Shaping a nanobody against chorismate mutase

The binder covers a mostly helical surface of chorismate mutase from Agrobacterium vitis, where nonpolar side chains lie among charged ones beside a short stretch of loop. It is a nanobody of 118 residues.

Target sequence: MPMTNMSDFRQRIDDIDRKIIELLSERFTVVREVGLFKRQHGIPVMQPERVRSVLENRALQAEQAGLSPELVRQLWTLFIEEACRMEEAV

Starting nanobody: QVQLVEYGGGSVQAGGYLRLSCVASGSISSIYLRGWYRQAPGKERELVASIFLLGFTSYADSVKGRFTISRDNAKNTVYLQMNSLKPEDTAVYYCAADVFSSPVSLYWGQGTQVTVSS

Predicted structure:
């Protein structure tokens, strides 16, 4: 087995980051479809009760995965704000 | 803990304007969404306007183009500029803050009356 070095670690992180970006792209594709559905059915884009539920559920998932719940709440707040912007724009 | 205090309610004639403000204090660094709700007699409380952490704003259809939510982060204050007021806007207006916590928490101000006469 080759010895692990900093270049190998950086490559592994780069590969994971690429996958994260791909998954975010997939997430926002679904968000655009949700936006069209909401417009078609007269459903408001901003649903604060749903936002609170999502943030709480992701924080619980973070804890189970050994991640900081605070970090994950902050990340999902950014994702949700962008999602609302995309949904409003459809 | 977050404390919210509303100012600026009152009585105006239809076509008039008011500006509400909501000052936040306490653990305000954890706030991710601030909003204005209203409740007219015999009706359920409804979301009127909201502003997210990065500044995305959202409005109820009934107030779009007439109301504007804004903020002054230096004063920890959120505003609701209400223009072209209608009798249908008559309600108690509440400011609210959604806060990062475990669990995620929602805080309310005391409410301020807005009355629009024809």
């Amino acid at each position: 087995m080759p010895m692990t070095n900093m270049s190998d670690f950086r490559q592994r992180i780069d590969d994971i980051d690429r996958k994260i970006i791909e998954l975010l792209s997939e997430r926002f594709t679904v968000v655009r479809e949700v936006g069209l559905f909401k417009r078609q059915h007269g459903i408001p884009v901003m649903q604060p009760e749903r936002v609170r539920s999502v943030l709480e559920n992701r924080a619980l998932q973070a804890e189970q995965a050994g991640l900081s719940p605070e970090l994950v709440r902050q990340l999902w707040t950014l994702f949700i704000e962008e999602a609302c912007r995309m949904e409003e724009a459809v | 803990q977050v404390q919210l205090v509303e100012y600026g309610g009152g009585s105006v004639q239809a076509g008039g304007y008011l500006r509400l403000s909501c000052v936040a204090s306490g653990s305000i660094s954890s706030i991710y969404l601030r909003g204005w709700y209203r409740q007219a007699p015999g009706k359920e409380r409804e979301l009127v306007a909201s502003i997210f952490l990065l500044g995305f704003t959202s409005y109820a259809d009934s107030v779009k183009g007439r109301f504007t939510i804004s903020r002054d982060n230096a004063k920890n204050t959120v505003y609701l500029q209400m223009n072209s007021l209608k009798p249908e806007d008559t309600a108690v207006y509440y400011c609210a803050a959604d806060v990062f916590s475990s669990p995620v928490s929602l805080y309310w101000g005391q409410g301020t009356q807005v009355t629009v006469s024809s």

Residues are numbered sequentially along each chain, not by an antibody scheme. All structures and all shifts in binding described here are computed, and none has been checked by experiment.

At the start, the binder's CDR1 touches target M46, V51, L55 and T77, its CDR2 gathers around target E81, and its CDR3 reaches target R52, E56, R73, Q74 and T77. Every substitution is in the binder, and each variant is built on and compared with the incumbent, the best design so far.

Problem: What does F56->W/P103->L, in CDR2 and CDR3, do to the starting design?

Solution: It is predicted to strengthen binding greatly and becomes the incumbent. W56 keeps phenylalanine's contacts with target E81, C84, R85 and E88, while its larger ring reaches V45 and M46 and hydrogen bonds to E88. Binder K64 loses its salt bridge to target E88, and L103 finds no stable partner. Tryptophan is the likelier contributor, though the pair does not isolate it.

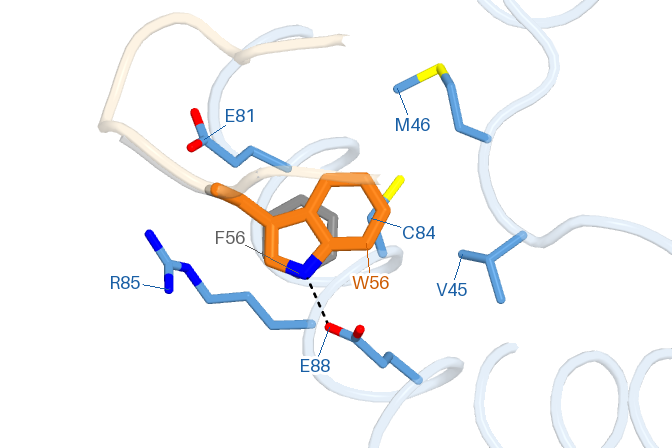
F56->W beside target V45, M46, E81, C84, R85 and E88, with the old side chain gray, the new one orange and target residues blue. Here and below, any dashes link polar atoms that lie close in one sampled model; the discussion ignores those that don't recur across predictions.

Problem: How does L54->I/S101->L, in CDR2 and CDR3, fare?

Solution: Predicted binding weakens sharply, and no reliable bound arrangement emerges. Binder L54 lies against target L78 and E81, while S101 only grazes E56. Isoleucine's branch near the backbone may fit poorly, or leucine may crowd CDR3.

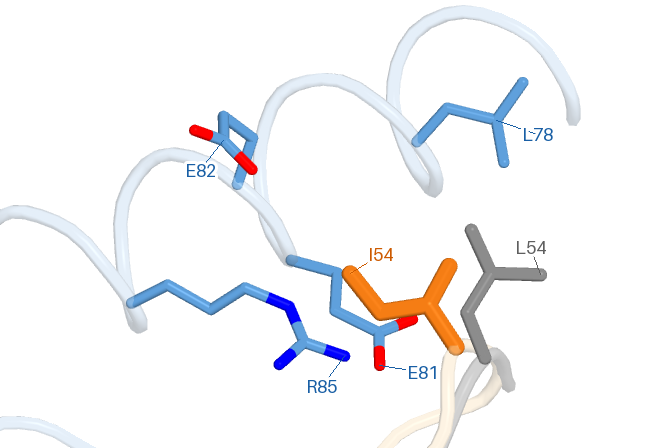
L54->I, overlaid on the earlier pose, with target L78, E81, E82 and R85.

Problem: What follows from L54->G/W56->F, both in CDR2?

Solution: The pair is predicted to weaken binding. G54 keeps the backbone hydrogen bond to target E81 but has no side chain to cover L78. F56 gives up target V45, M46 and the hydrogen bond to E88. Binder K64 regains its salt bridge, which apparently cannot repay the lost nonpolar contact.

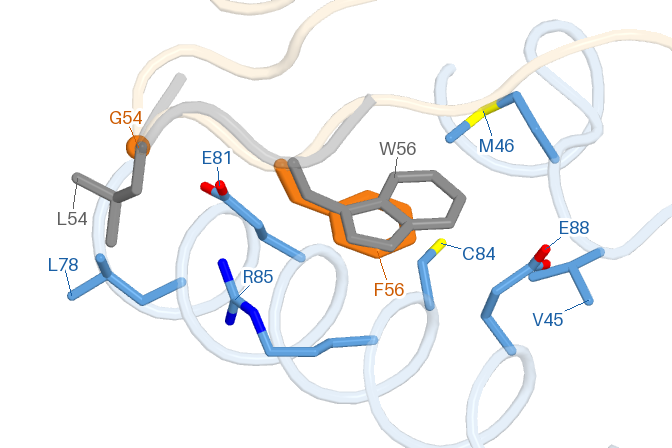
L54->G/W56->F with target V45, M46, L78, E81, C84, R85 and E88.

Problem: What happens with arginines in CDR2 and CDR3, S58->R/L106->R?

Solution: Binding is expected to weaken greatly, and the nanobody cannot be placed with confidence. In the incumbent, S58 rests on target M46 and L106 brushes target R52. A long cation may suit neither the nonpolar methionine nor the like-charged arginine.

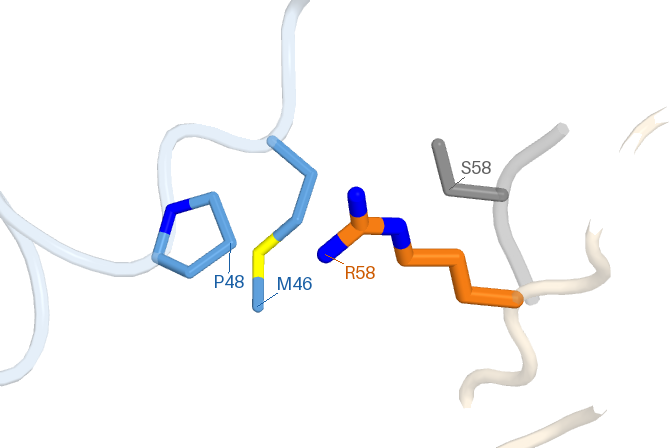
S58->R with target M46 and P48.

Problem: Where does Y32->Q/L106->I, in CDR1 and CDR3, lead?

Solution: It leads to much weaker predicted binding, with no dependable pose. The ring of binder Y32 covers target L55 and T77, a job that flexible, polar glutamine probably does poorly. The share due to I106, replacing a marginal contact with target R52, is unknown.

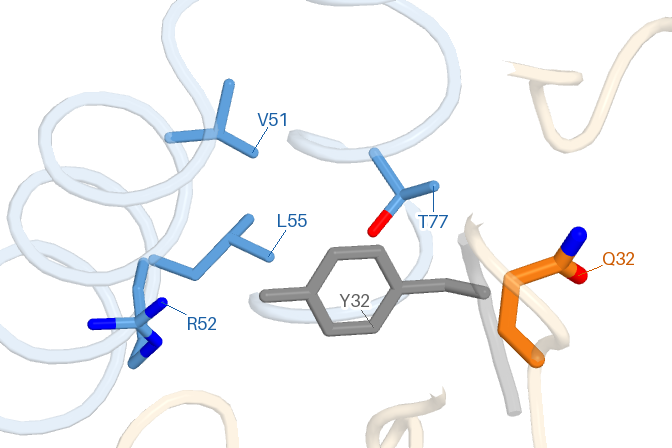
Y32->Q, overlaid on the earlier pose, with target V51, R52, L55 and T77.

Problem: What is the effect of S50->L/L106->E, in CDR2 and CDR3?

Solution: The variant is predicted to weaken binding severely. Yet L50 settles against target M46, which serine hardly reached, and E106 forms a salt bridge with target R52. Only binder S58's contact with M46 disappears. The contacts do not explain the result, a reminder that added interactions need not improve a design.

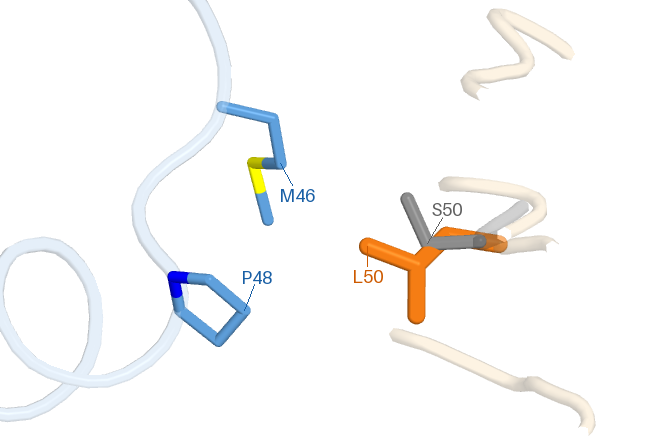
S50->L with target M46 and P48.

Problem: How does CDR2 respond to F52->Y/L53->K?

Solution: Modelled binding weakens drastically, leaving the pose uncertain. Binder F52 nestles among target M46, T77, I80 and E81, and L53 leans on T77. Either a hydroxyl or a charge could be costly to bury here.

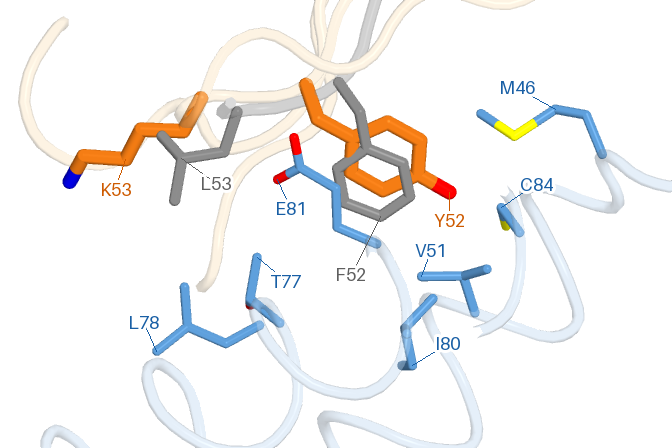
F52->Y/L53->K with target M46, V51, T77, L78, I80, E81 and C84.

Problem: What about F100->P/S101->E in CDR3?

Solution: A large weakening is predicted, with no trustworthy placement. Proline removes the ring that spans target R73, Q74 and T77, and it constrains the backbone. Glutamate puts a negative charge where serine skims target E56. Either could be responsible.

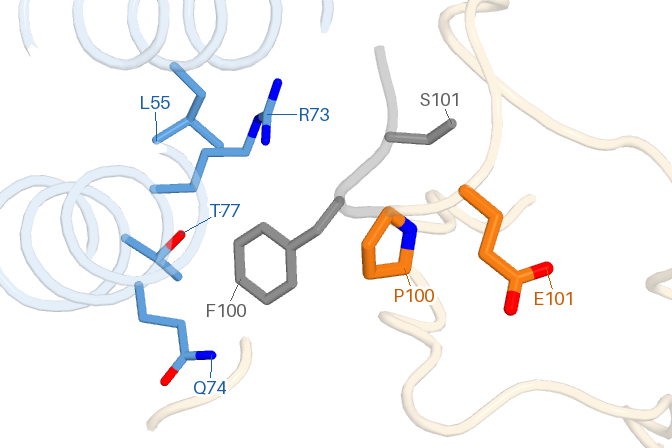
F100->P/S101->E, overlaid on the earlier pose, with target L55, R73, Q74 and T77.

Problem: What does Y32->S in CDR1 do alone?

Solution: It is predicted to weaken binding greatly, and the pose becomes unreliable. Serine is too short to replace tyrosine over target L55 and T77. This single substitution suggests that the ring matters, consistent with the earlier glutamine variant.

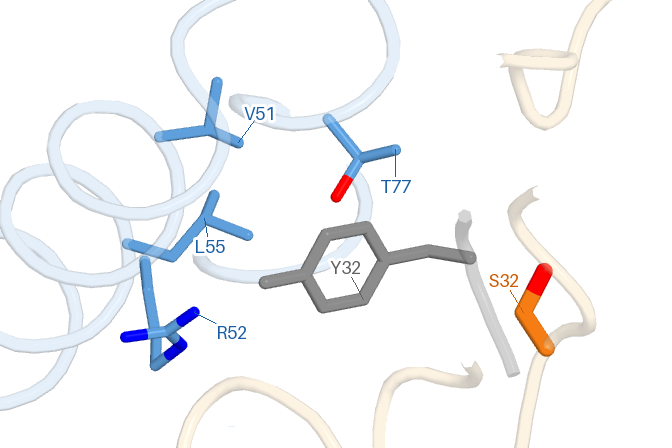
Y32->S, overlaid on the earlier pose, with target V51, R52, L55 and T77.

Problem: How does L33->A/G55->P, in CDR1 and CDR2, compare?

Solution: Computed binding is far weaker, without a convincing complex. Alanine shortens the side chain that meets target M46 and P48. Proline lacks an amide hydrogen and may distort the turn where binder G55 hydrogen bonds to target E81. Their effects cannot be separated.

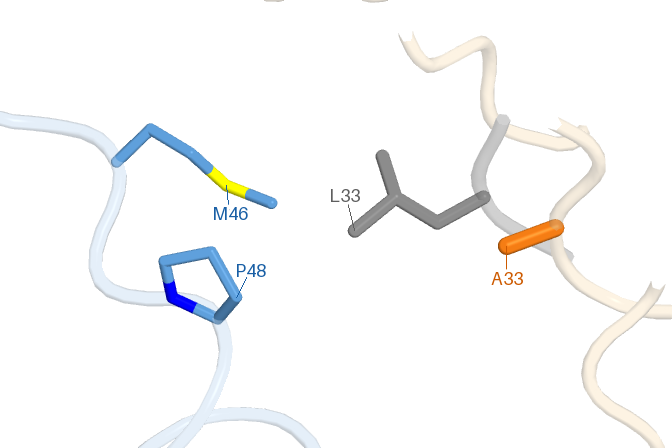
L33->A with target M46 and P48.

Problem: What comes of F52->I alone in CDR2?

Solution: The prediction is a steep weakening of binding, with no settled pose. Isoleucine is nonpolar too, so that property alone does not suffice among target M46, T77, I80 and E81. Its shorter, branched shape may not reach where phenylalanine does.

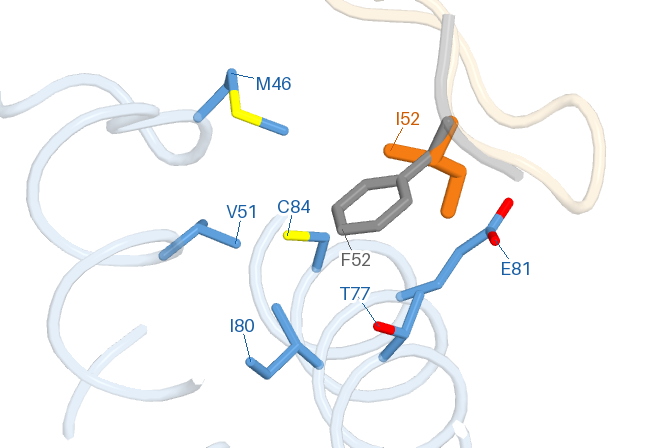
F52->I, overlaid on the earlier pose, with target M46, V51, T77, I80, E81 and C84.

Problem: What results from W56->F/S102->N, in CDR2 and CDR3?

Solution: Binding is predicted to weaken greatly. F56 again loses target V45, M46 and the hydrogen bond to E88. N102 drops serine's faint contacts with target E56 and R73, while binder L106 moves against target R52. Both reversions point toward tryptophan at binder position 56, although each carries a second substitution.

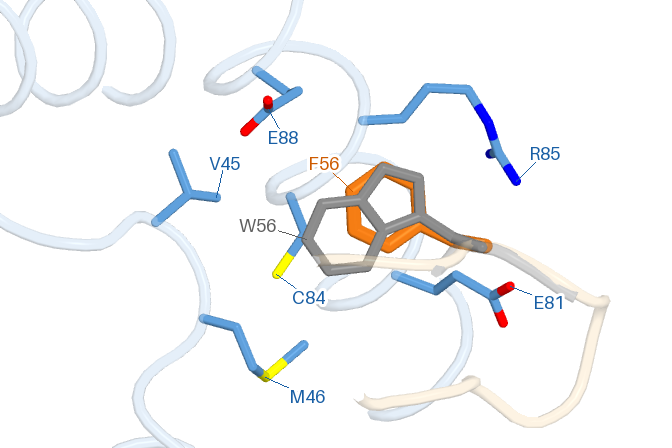
W56->F with target V45, M46, E81, C84, R85 and E88.

Problem: What does L106->P do in CDR3?

Solution: It is predicted to strengthen binding, and this variant is the new incumbent. Like leucine, proline scarcely meets target R52. The difference appears at binder L103, which now lies against target R52, L55 and E56. Proline may hold the loop in a shape that presents this leucine, something arginine, isoleucine and glutamate would not enforce.

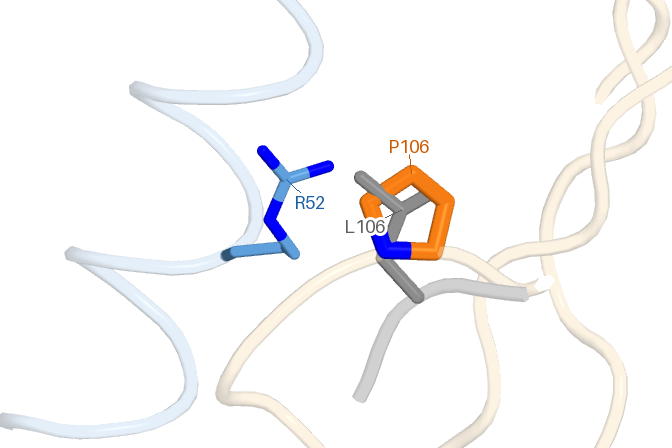
L106->P with target R52.

Problem: How does F52->M/F100->W, in CDR2 and CDR3, turn out?

Solution: Predicted binding strengthens, and both substitutions are carried forward. W100 keeps phenylalanine's footing on target R73, Q74 and T77 and adds a hydrogen bond to T77. M52 retains target M46 and E81 but releases T77 and I80. Long, unbranched methionine may adapt where isoleucine could not, but whether it helps or is merely tolerated is unresolved.

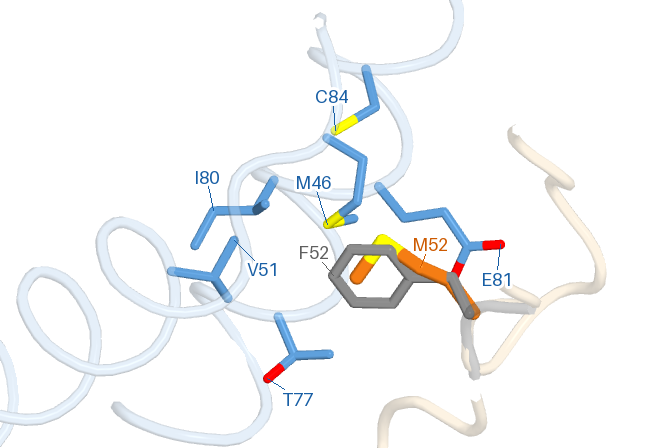
F52->M with target M46, V51, T77, I80, E81 and C84.

Problem: What does D98->E/V104->K in CDR3 bring?

Solution: Predicted binding stays about the same, so the incumbent stands. E98 preserves aspartate's salt bridge with target R52 and adds some packing against it. K104, like valine, is only on the fringe of that arginine. Either acid seems able to serve.

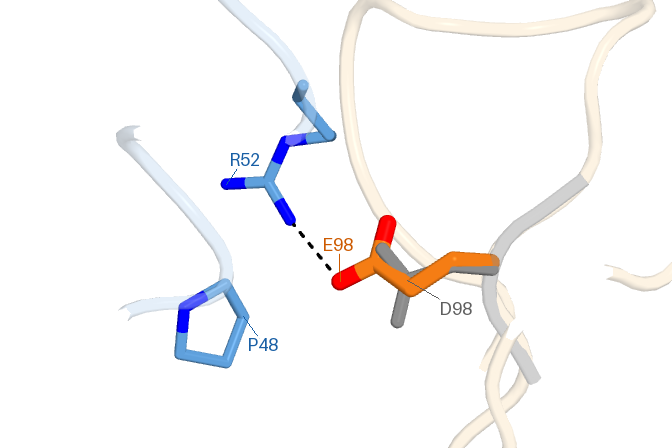
D98->E with target P48 and R52.

Problem: What follows from L53->I in CDR2?

Solution: Binding is expected to remain essentially unchanged, and leucine stays. I53 loses the side-chain contact with target T77 but keeps the backbone hydrogen bond to E81, suggesting that the lost contact contributes little.

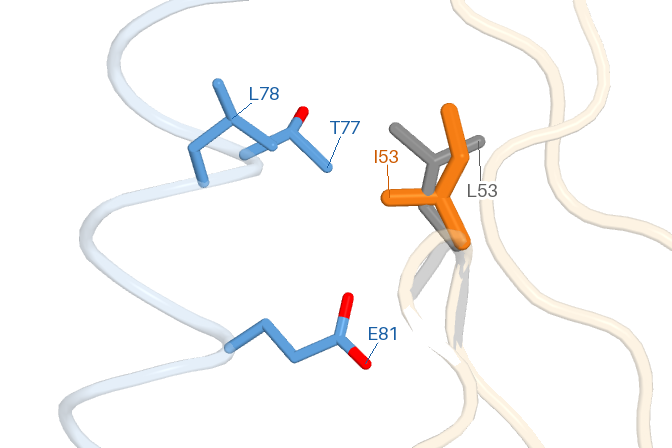
L53->I with target T77, L78 and E81.

Problem: And what of L53->F at the same position?

Solution: No clear change in binding is predicted, and the incumbent remains. F53 keeps target T77 and the backbone bond to E81 and also reaches L78, while binder M52 trades target M46 for I80. The position appears to accept several nonpolar shapes.

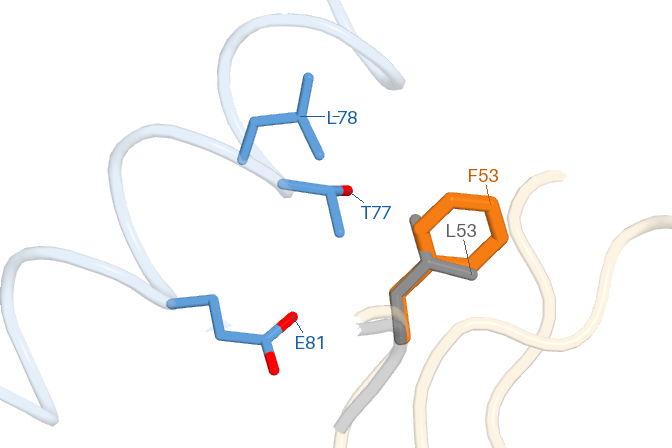
L53->F with target T77, L78 and E81.

The best design overall carries F52->M/F56->W/F100->W/P103->L/L106->P. It is predicted to bind far more strongly than the start, with a confidently modelled interface.

Final nanobody: QVQLVEYGGGSVQAGGYLRLSCVASGSISSIYLRGWYRQAPGKERELVASIMLLGWTSYADSVKGRFTISRDNAKNTVYLQMNSLKPEDTAVYYCAADVWSSLVSPYWGQGTQVTVSS

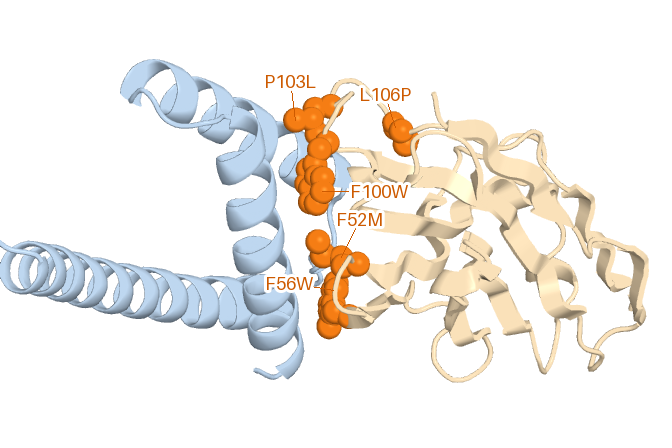
The final complex, with the target pale blue, the binder pale orange and side chains that differ from the start as orange spheres.

What does this target want from a binder? The predictions favor large aromatic side chains at three binder positions: Y32 over target V51, L55 and T77, W56 across target V45, M46, E81, C84 and R85, and W100 along target R73, Q74 and T77. The early hydrogen bond from W56 to target E88 is absent from the final model, so the ring's breadth may matter more.

They also favor a CDR2 backbone that hydrogen bonds to target E81 through positions 53 to 56, with leucine at 54 and glycine at 55. Binder position 52 suits methionine or phenylalanine, while 53 accepts leucine, isoleucine or phenylalanine. Binder L33 covers target M46 and P48. In CDR3, an acid at 98 pairs with target R52, and proline at 106 appears to bring L103 onto target R52, L55 and E56.

The clearest things to avoid, by these predictions, are serine at binder position 32 and isoleucine at 52. With less certainty, since the substitutions came in pairs, they also discourage shrinking 33, 54 or 56, proline at 55 or 100, and new charges at 53, 58, 101 or 106.